# Editing a minibinder against intraflagellar transport 20

The target is intraflagellar transport 20, from jawed vertebrates.

Target sequence: MAKDPLAEAGLHFDELNKLRVLEPEVDQKTRELKEECEDFVDKMGQFQKIVGGLIELVDELAKEAETEKMKMLVHSFSGL

Starting binder sequence: MSKRRRKKKRKIIKELEEFRKDLKEHIKILQAFADEDDENKEIIEKLIEMLEIMIELTKRFIRAVKKL

Backbone model:
Amino acid sequence: MAKDPLAEAGLHFDELNKLRVLEPEVDQKTRELKEECEDFVDKMGQFQKIVGGLIELVDELAKEAETEKMKMLVHSFSGL
Amino acid sequence: MSKRRRKKKRKIIKELEEFRKDLKEHIKILQAFADEDDENKEIIEKLIEMLEIMIELTKRFIRAVKKL
């Protein structure tokens, strides 16, 4: 059985006569899966950024509570 | 100053709600891929599972922020 040496190496010429890698249907599904994994990693990054904003808000609220506690203490001493 | 922090709080809630919607839409895409790709179905279902966990965490953060 004669075999095509280009196909044996996983290669073919496209419609522009450019040498390219054969892209079977399985390879297409693998690329689509890779893209979905990359999008998932991007979603994790977006989530981390939003949570970072939440952490900053909580920190600001904690600082405001300490400032209000200090104001209440100063007011009490001033009443003396 | 509490009014500016209240605006920031609402912005974070909006971002979390939009993120949750985006995760739900992404799950629909992955479910379609899993139905048509038996070889990768198990891996795709793991990705869906991770997105569902992120949705649950996002819902819990929304509730927590609303209590601030």

All structures and binding changes here are computed predictions for each variant, not measurements.

## Candidate 1

The edit is L to K at position 30, in the binder's first helix. The starting design has no reliable placement on the target, so L30's contacts are unknown. Does this edit improve binding?

Prediction: Yes. K30 forms salt bridges with target E36 and D39 and a hydrogen bond to the E36 backbone. A positive charge probably anchors the helix at this acidic patch. This candidate becomes the parent sequence, the best design so far and the basis for further edits.

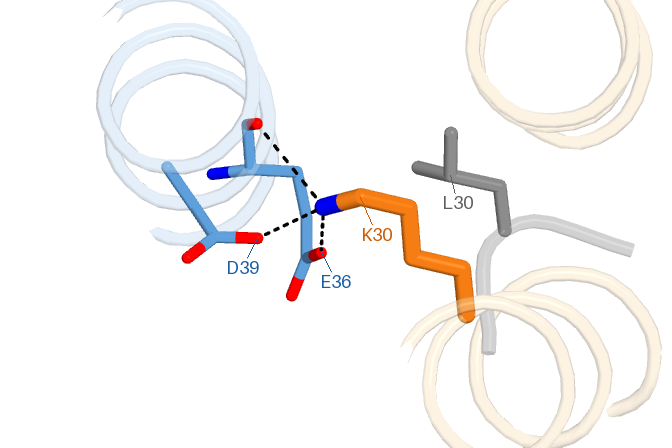
L to K at position 30 beside target E36 and D39, with the old side chain gray, the new one orange and target residues blue. These views use one predicted model apiece and draw its polar contacts as dashes; only those that persist from model to model count as bonds in the text.

## Candidate 2

The binder's first helix takes E to D at position 15 and L to M at position 23. E15 touches target I50, and L23 touches target K43. Do these edits strengthen the binder's hold?

Prediction: No, binding stays roughly where it was. Both contacts persist, plausibly because each edit conserves the side chain's character. The parent sequence stays.

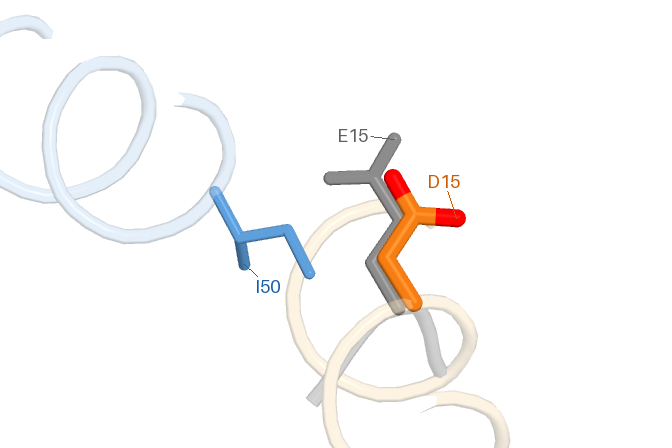
E to D at position 15, with target I50.

## Candidate 3

The edits are M to W at position 54, in the binder's second helix, and L to V at position 68, its tail. M54 rests against target F40, M44 and F47, and L68 against target L57 and L61. Is this a weaker or stronger partner?

Prediction: Weaker, it appears. The binder can no longer be placed reliably. Tryptophan may crowd the site, or valine may fall short of the leucines. Neither edit is kept.

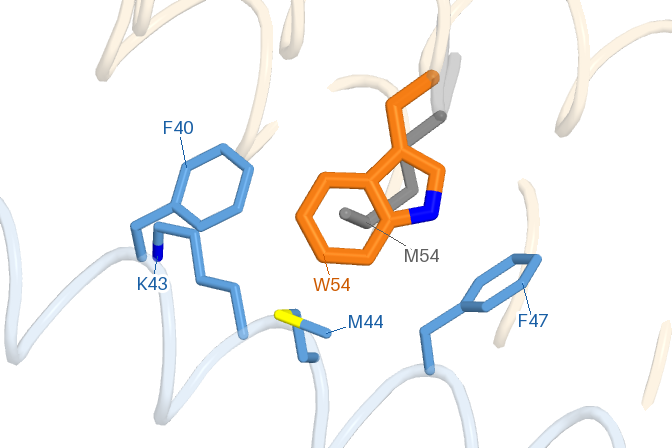
M to W at position 54, with target F40, K43, M44 and F47.

## Candidate 4

The second helix takes M to L at position 54 and L to D at position 57. M54 meets target F40, M44 and F47, while binder L57 meets only F47. Is this candidate likely to gain or lose affinity?

Prediction: Likely neither. L54 keeps target M44 and F47 but loses F40, and D57 only grazes F47. Tolerance of a charge suggests that position 57 lies at the interface's edge. The parent sequence is unchanged.

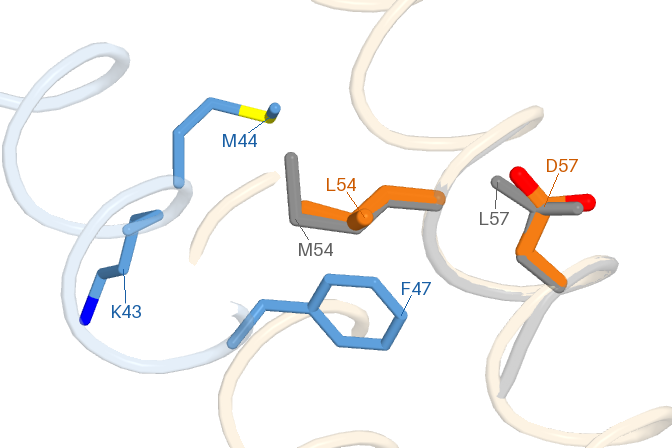
M to L at position 54 and L to D at position 57 near target K43, M44 and F47, with the old binder laid onto the new pose.

## Candidate 5

The first helix takes E to R at position 15 and L to E at position 16. Both old residues touch target I50. For binding, is this an upgrade or a downgrade?

Prediction: A downgrade, with no dependable arrangement of the chains. Putting a charge at 16 against a hydrophobic surface is a plausible cost, though the charge reversal at 15 may contribute. Both edits are dropped.

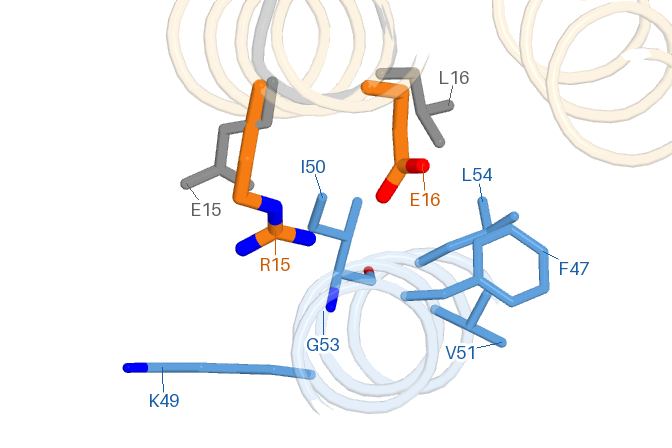
E to R at position 15 and L to E at position 16, laid onto the earlier pose near target F47, I50, V51 and L54.

## Candidate 6

The edits are H to W at position 26 and K to N at position 30. Binder H26 lies against target K43, and K30 pairs with target E36 and D39. Could you say whether this change favors binding?

Prediction: No, it is unfavorable, and the binder's placement becomes uncertain. Asparagine cannot form lysine's salt bridges, and the bulky tryptophan may add to the trouble. The parent sequence stands.

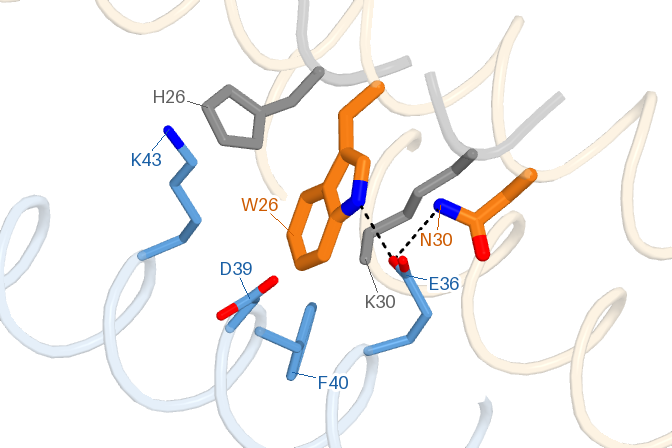
H to W at position 26 and K to N at position 30, with target E36, D39, F40 and K43.

## Candidate 7

Here K to N at position 30 comes with L to M at position 47. K30 binds the target's acidic patch, and L47, in the second helix, touches target E36, C37 and F40. Do these edits improve binding?

Prediction: No, they make it worse. Again no trustworthy complex emerges. The edit shared with candidate 6 points to the lost lysine, although methionine is not tested alone. Neither is retained.

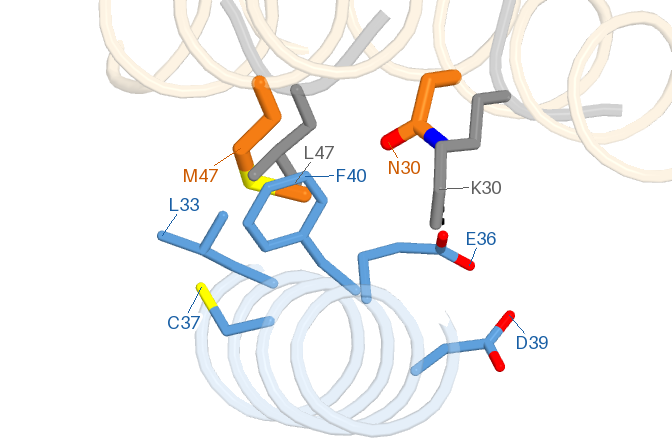
L to M at position 47 and K to N at position 30, with target L33, E36, C37, D39 and F40.

## Candidate 8

The edits are K to E at position 8 and F to W at position 61, one in each helix. Binder K8 forms a salt bridge with target E60, and F61 sits against target F47, V51 and L54. Do they strengthen the hold?

Prediction: No, binding gets weaker, and the docking is uncertain. E8 could repel the target's glutamate, and the larger ring may not fit at 61. The parent sequence remains.

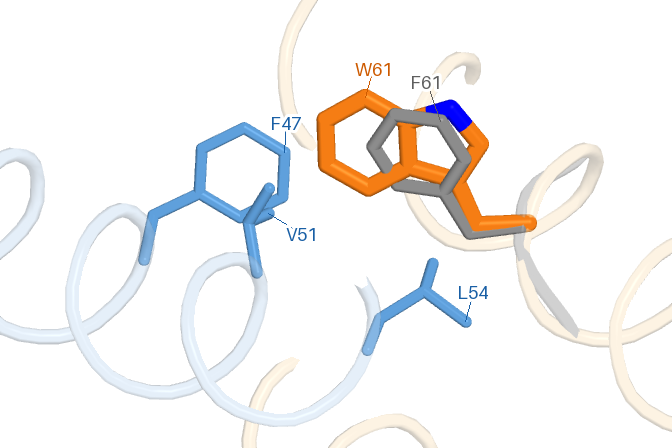
F to W at position 61, laid onto the earlier pose beside target F47, V51 and L54.

## Candidate 9

The edits are E to F at position 15 and L to Y at position 47. Binder E15 touches target I50, and L47 touches target E36, C37 and F40. Is this a weaker or stronger partner?

Prediction: Much weaker, it appears. With no reliable complex to inspect, the cause is unclear, but either ring could obstruct the fit between helices. Both edits are discarded.

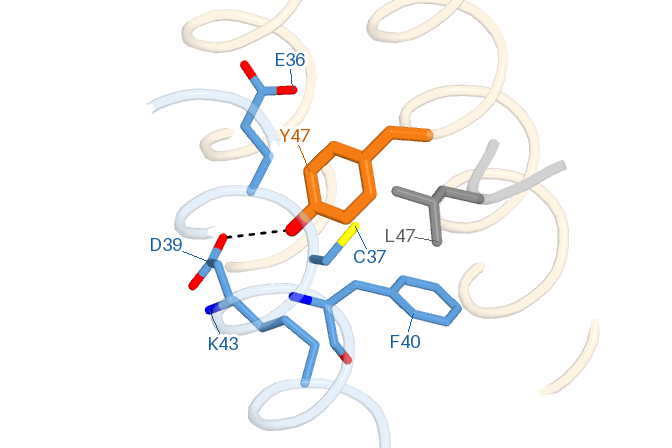
L to Y at position 47, with target E36, C37, D39, F40 and K43.

## Candidate 10

The edits are L to F at position 16 and M to T at position 50. Binder L16 touches target I50, and M50, in the second helix, touches target F40. Is affinity likely to rise or fall?

Prediction: Likely to rise. F16 spreads across target F47, I50, V51 and L54, while T50 keeps F40. Binder L47 loses target E36, and binder L51 loses target K43. Fuller coverage of the hydrophobic patch may explain the gain, though the edits are not separated. This becomes the parent sequence.

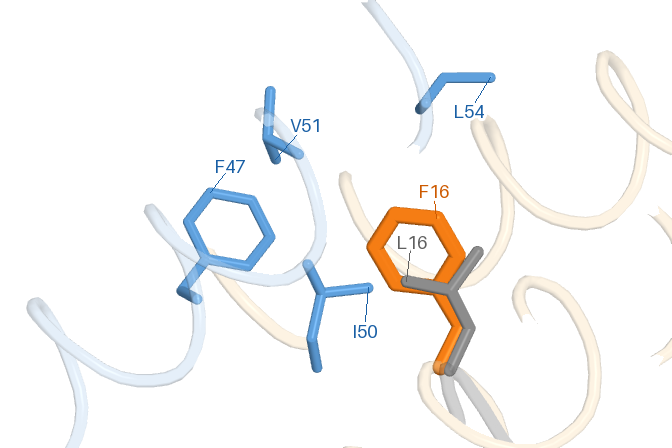
L to F at position 16, with target F47, I50, V51 and L54.

## Candidate 11

The edits are F to Y at position 33, in the first helix, and V to T at position 65, in the second. Binder F33 rests on target E36, and V65 on target L54. Is this an upgrade or a downgrade for binding?

Prediction: An upgrade. Each edit introduces a hydroxyl while keeping the same target partner, so the contacts do not explain the gain. Both enter the parent sequence.

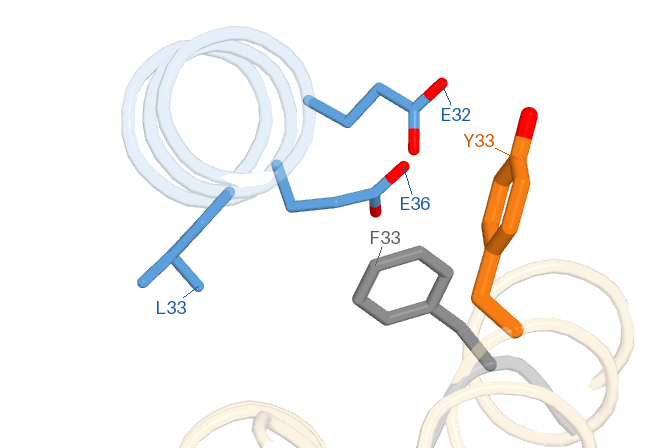
F to Y at position 33, with target E32, L33 and E36.

## Candidate 12

The second helix takes L to Y at position 57 and F to M at position 61. Binder L57 touches target F47, and F61 touches target F47, V51 and L54. Would this change favor binding?

Prediction: No, it is strongly unfavorable. Y57 only brushes F47, and M61 retains only L54. Thinner coverage of the hydrophobic patch is a likely reason. The parent sequence is kept.

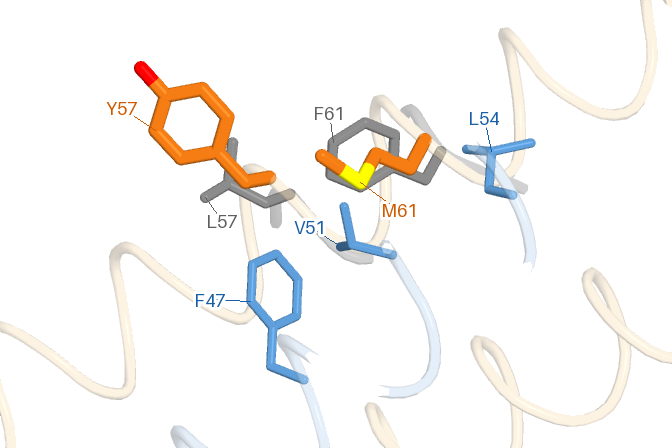
F to M at position 61 and L to Y at position 57, with target F47, V51 and L54.

## Candidate 13

The edits are F to Y at position 16 and I to T at position 44. Binder F16 now lies against target I50, V51 and L54, while I44, in the second helix, grazes target L33. Do they improve binding?

Prediction: No, they make it far worse, and the binder has no credible placement. Burying a hydroxyl among hydrophobic residues may be costly, and threonine could also unsettle the binder's helix. Neither edit is carried forward.

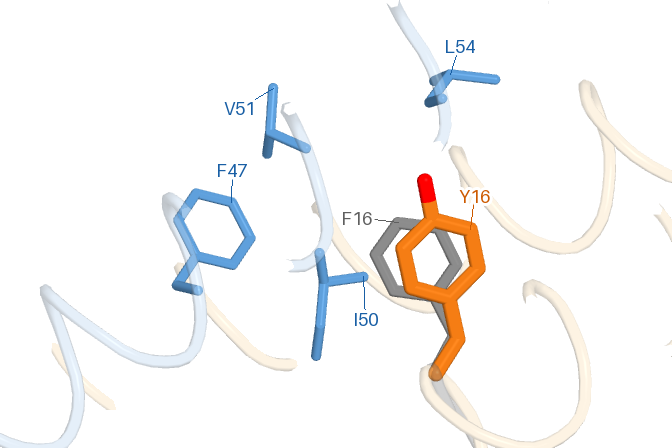
F to Y at position 16, with target F47, I50, V51 and L54.

## Candidate 14

The edit is R to V at position 20, a first-helix residue with no consistent target contact. Does it strengthen the binder's hold?

Prediction: No, binding gets weaker. V20 makes no consistent contact either, but binder R5, F19 and L57 lose their packing against target L57, K43 and F47, respectively. The effect seems indirect, perhaps because valine suits a helix poorly. The parent sequence keeps R20.

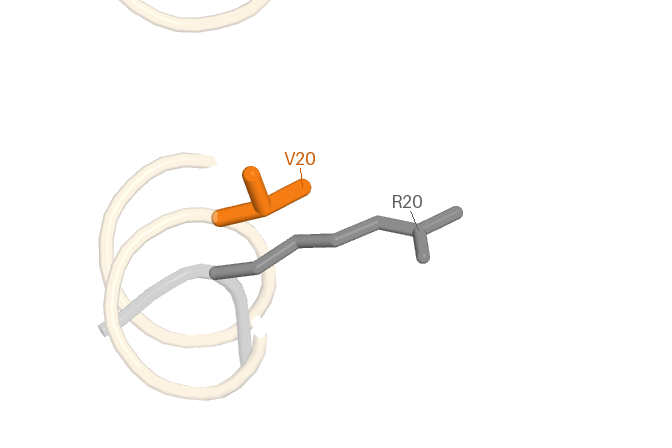
R to V at position 20, with no target residue close enough to be drawn.

## Candidate 15

The first helix takes D to N at position 22 and K to L at position 30. Binder D22 forms a salt bridge with target K43, and K30 forms a salt bridge and a backbone hydrogen bond with target E36. Is this a weaker or stronger partner?

Prediction: Much weaker, it appears. N22 has no lasting contact, L30 merely leans on E36, and binder L47 loses target C37. The loss of charge pairing probably matters. Both edits are set aside.

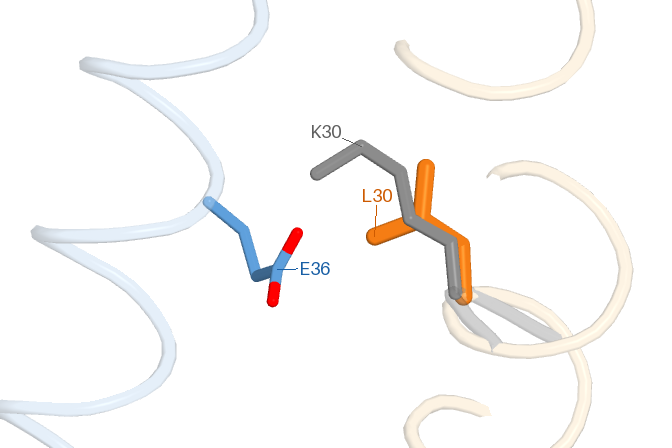
K to L at position 30 beside target E36, with the old binder laid onto the new pose.

## Candidate 16

The edits are K to N at position 30 and L to Y at position 57. Binder K30 bonds with target E36, and binder L57 touches target F47. Is affinity likely to rise or fall?

Prediction: Likely to fall. N30 and Y57 scarcely reach those partners. Binder K8 also loses a salt bridge with target E56, and L47 loses target C37. Every candidate that removes K30 fares worse, supporting its role as an anchor, though Y57 may share the blame. The parent sequence stays.

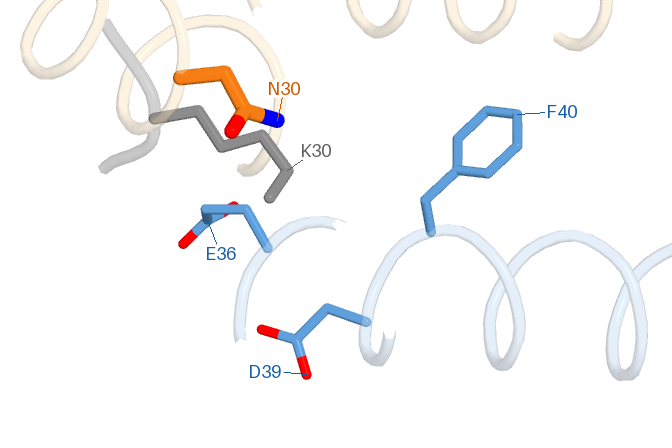
K to N at position 30, with target E36, D39 and F40.

## Candidate 17

The first helix takes F to K at position 16 and L to V at position 23. Binder F16 covers target I50, V51 and L54, and L23 touches target K43. Is this an upgrade or a downgrade for binding?

Prediction: A large downgrade, leaving the complex ill defined. Like glutamate and tyrosine, lysine brings a polar group to position 16, which the hydrophobic patch probably accommodates poorly. Valine's share is unknown. Neither edit is adopted.

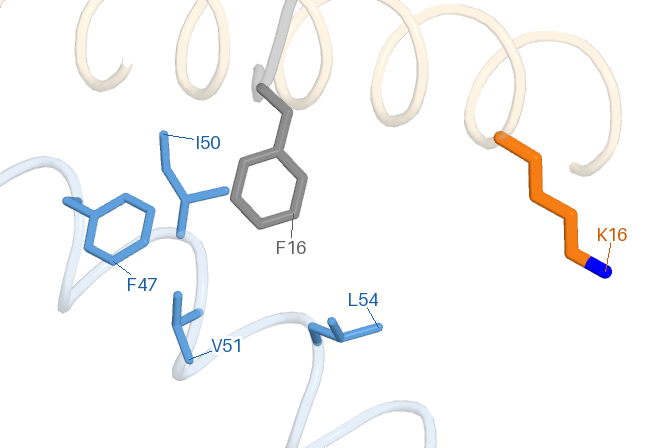
F to K at position 16, laid onto the earlier pose beside target F47, I50, V51 and L54.

## Candidate 18

The edits are L to E at position 23 and Y to R at position 33. Binder L23 lies against target K43, and Y33 against target E36. Could you say whether this change favors binding?

Prediction: It is about neutral. E23 and R33 form salt bridges with K43 and E36, and binder M54 gains contact with K43. However, binder D22 loses its bridge to K43, so the gains may be offset. The parent sequence is unchanged.

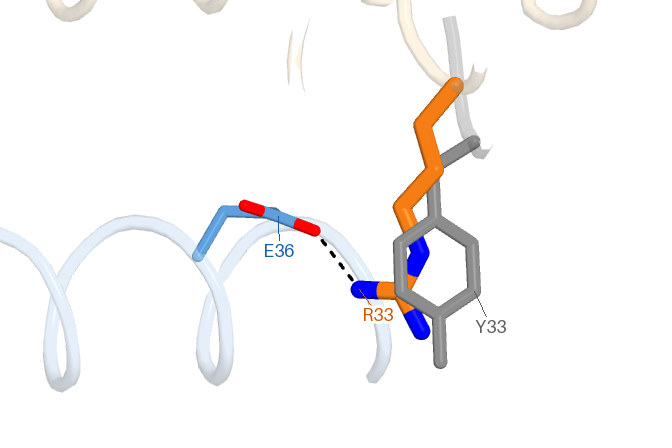
Y to R at position 33, with target E36.

## Candidate 19

The first helix takes R to S at position 5 and H to S at position 26. Binder R5 touches target L57 and L61 and forms a salt bridge with E64, while H26 touches target D39 and K43. Do these edits improve binding?

Prediction: Yes. S5 hydrogen bonds to target E64, and S26 to target D39. Binder S2 gains hydrogen bonds to E64 and K30 gains packing against E36, although D22 loses its bridge to K43. Smaller side chains may let the helix settle closer. Both edits are kept.

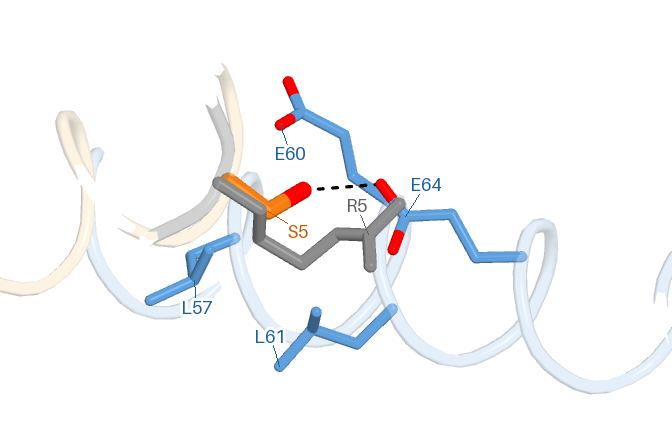
R to S at position 5, with target L57, E60, L61 and E64.

## The resulting design

Candidate 19 is the best overall, with a confidently modelled interface and far better predicted binding than the start. It carries S5, F16, S26, K30, Y33, T50 and T65.

Final binder sequence: MSKRSRKKKRKIIKEFEEFRKDLKESIKIKQAYADEDDENKEIIEKLIETLEIMIELTKRFIRATKKL

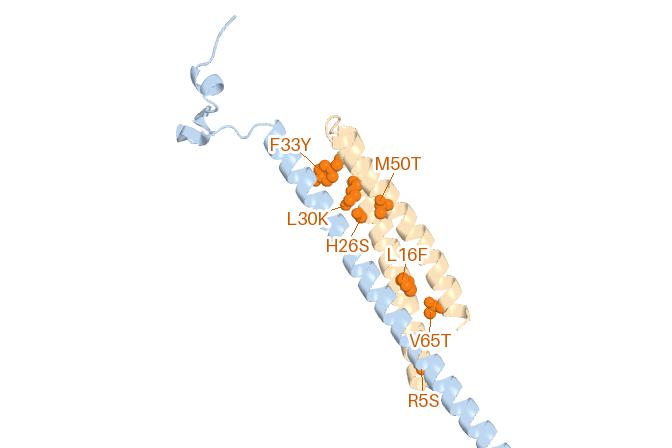
The whole final complex, with the target pale blue, the binder pale orange and side chains that differ from the start as orange spheres.

## What this target wants

The predictions favor a hydrophobic center flanked by polar contacts. Phenylalanines at binder positions 16 and 61 cover the target patch formed by F47, I50, V51 and L54, supported by binder I12 and F19. Binder L47, T50, L51 and M54 continue the packing across target C37, F40 and M44.

At one end, the predictions favor lysine at binder position 30, facing target E36 and D39. This is the only gain traced to a single edit. At the other, binder R4 and K8 pair with the acidic surface around target E56 and E60. The best design also uses small hydrogen-bonding serines at 5 and 26, facing target E64 and D39. Positions 23 and 33 appear more tolerant, though extra salt bridges there bring no predicted gain.

The predictions argue against removing K30, placing polar groups at 16, replacing F61, or putting large rings at 47 or 54. These warnings rest on paired edits, so each is an inference. Valine at 20 lowers predicted binding on its own, showing that a residue away from the interface can still matter.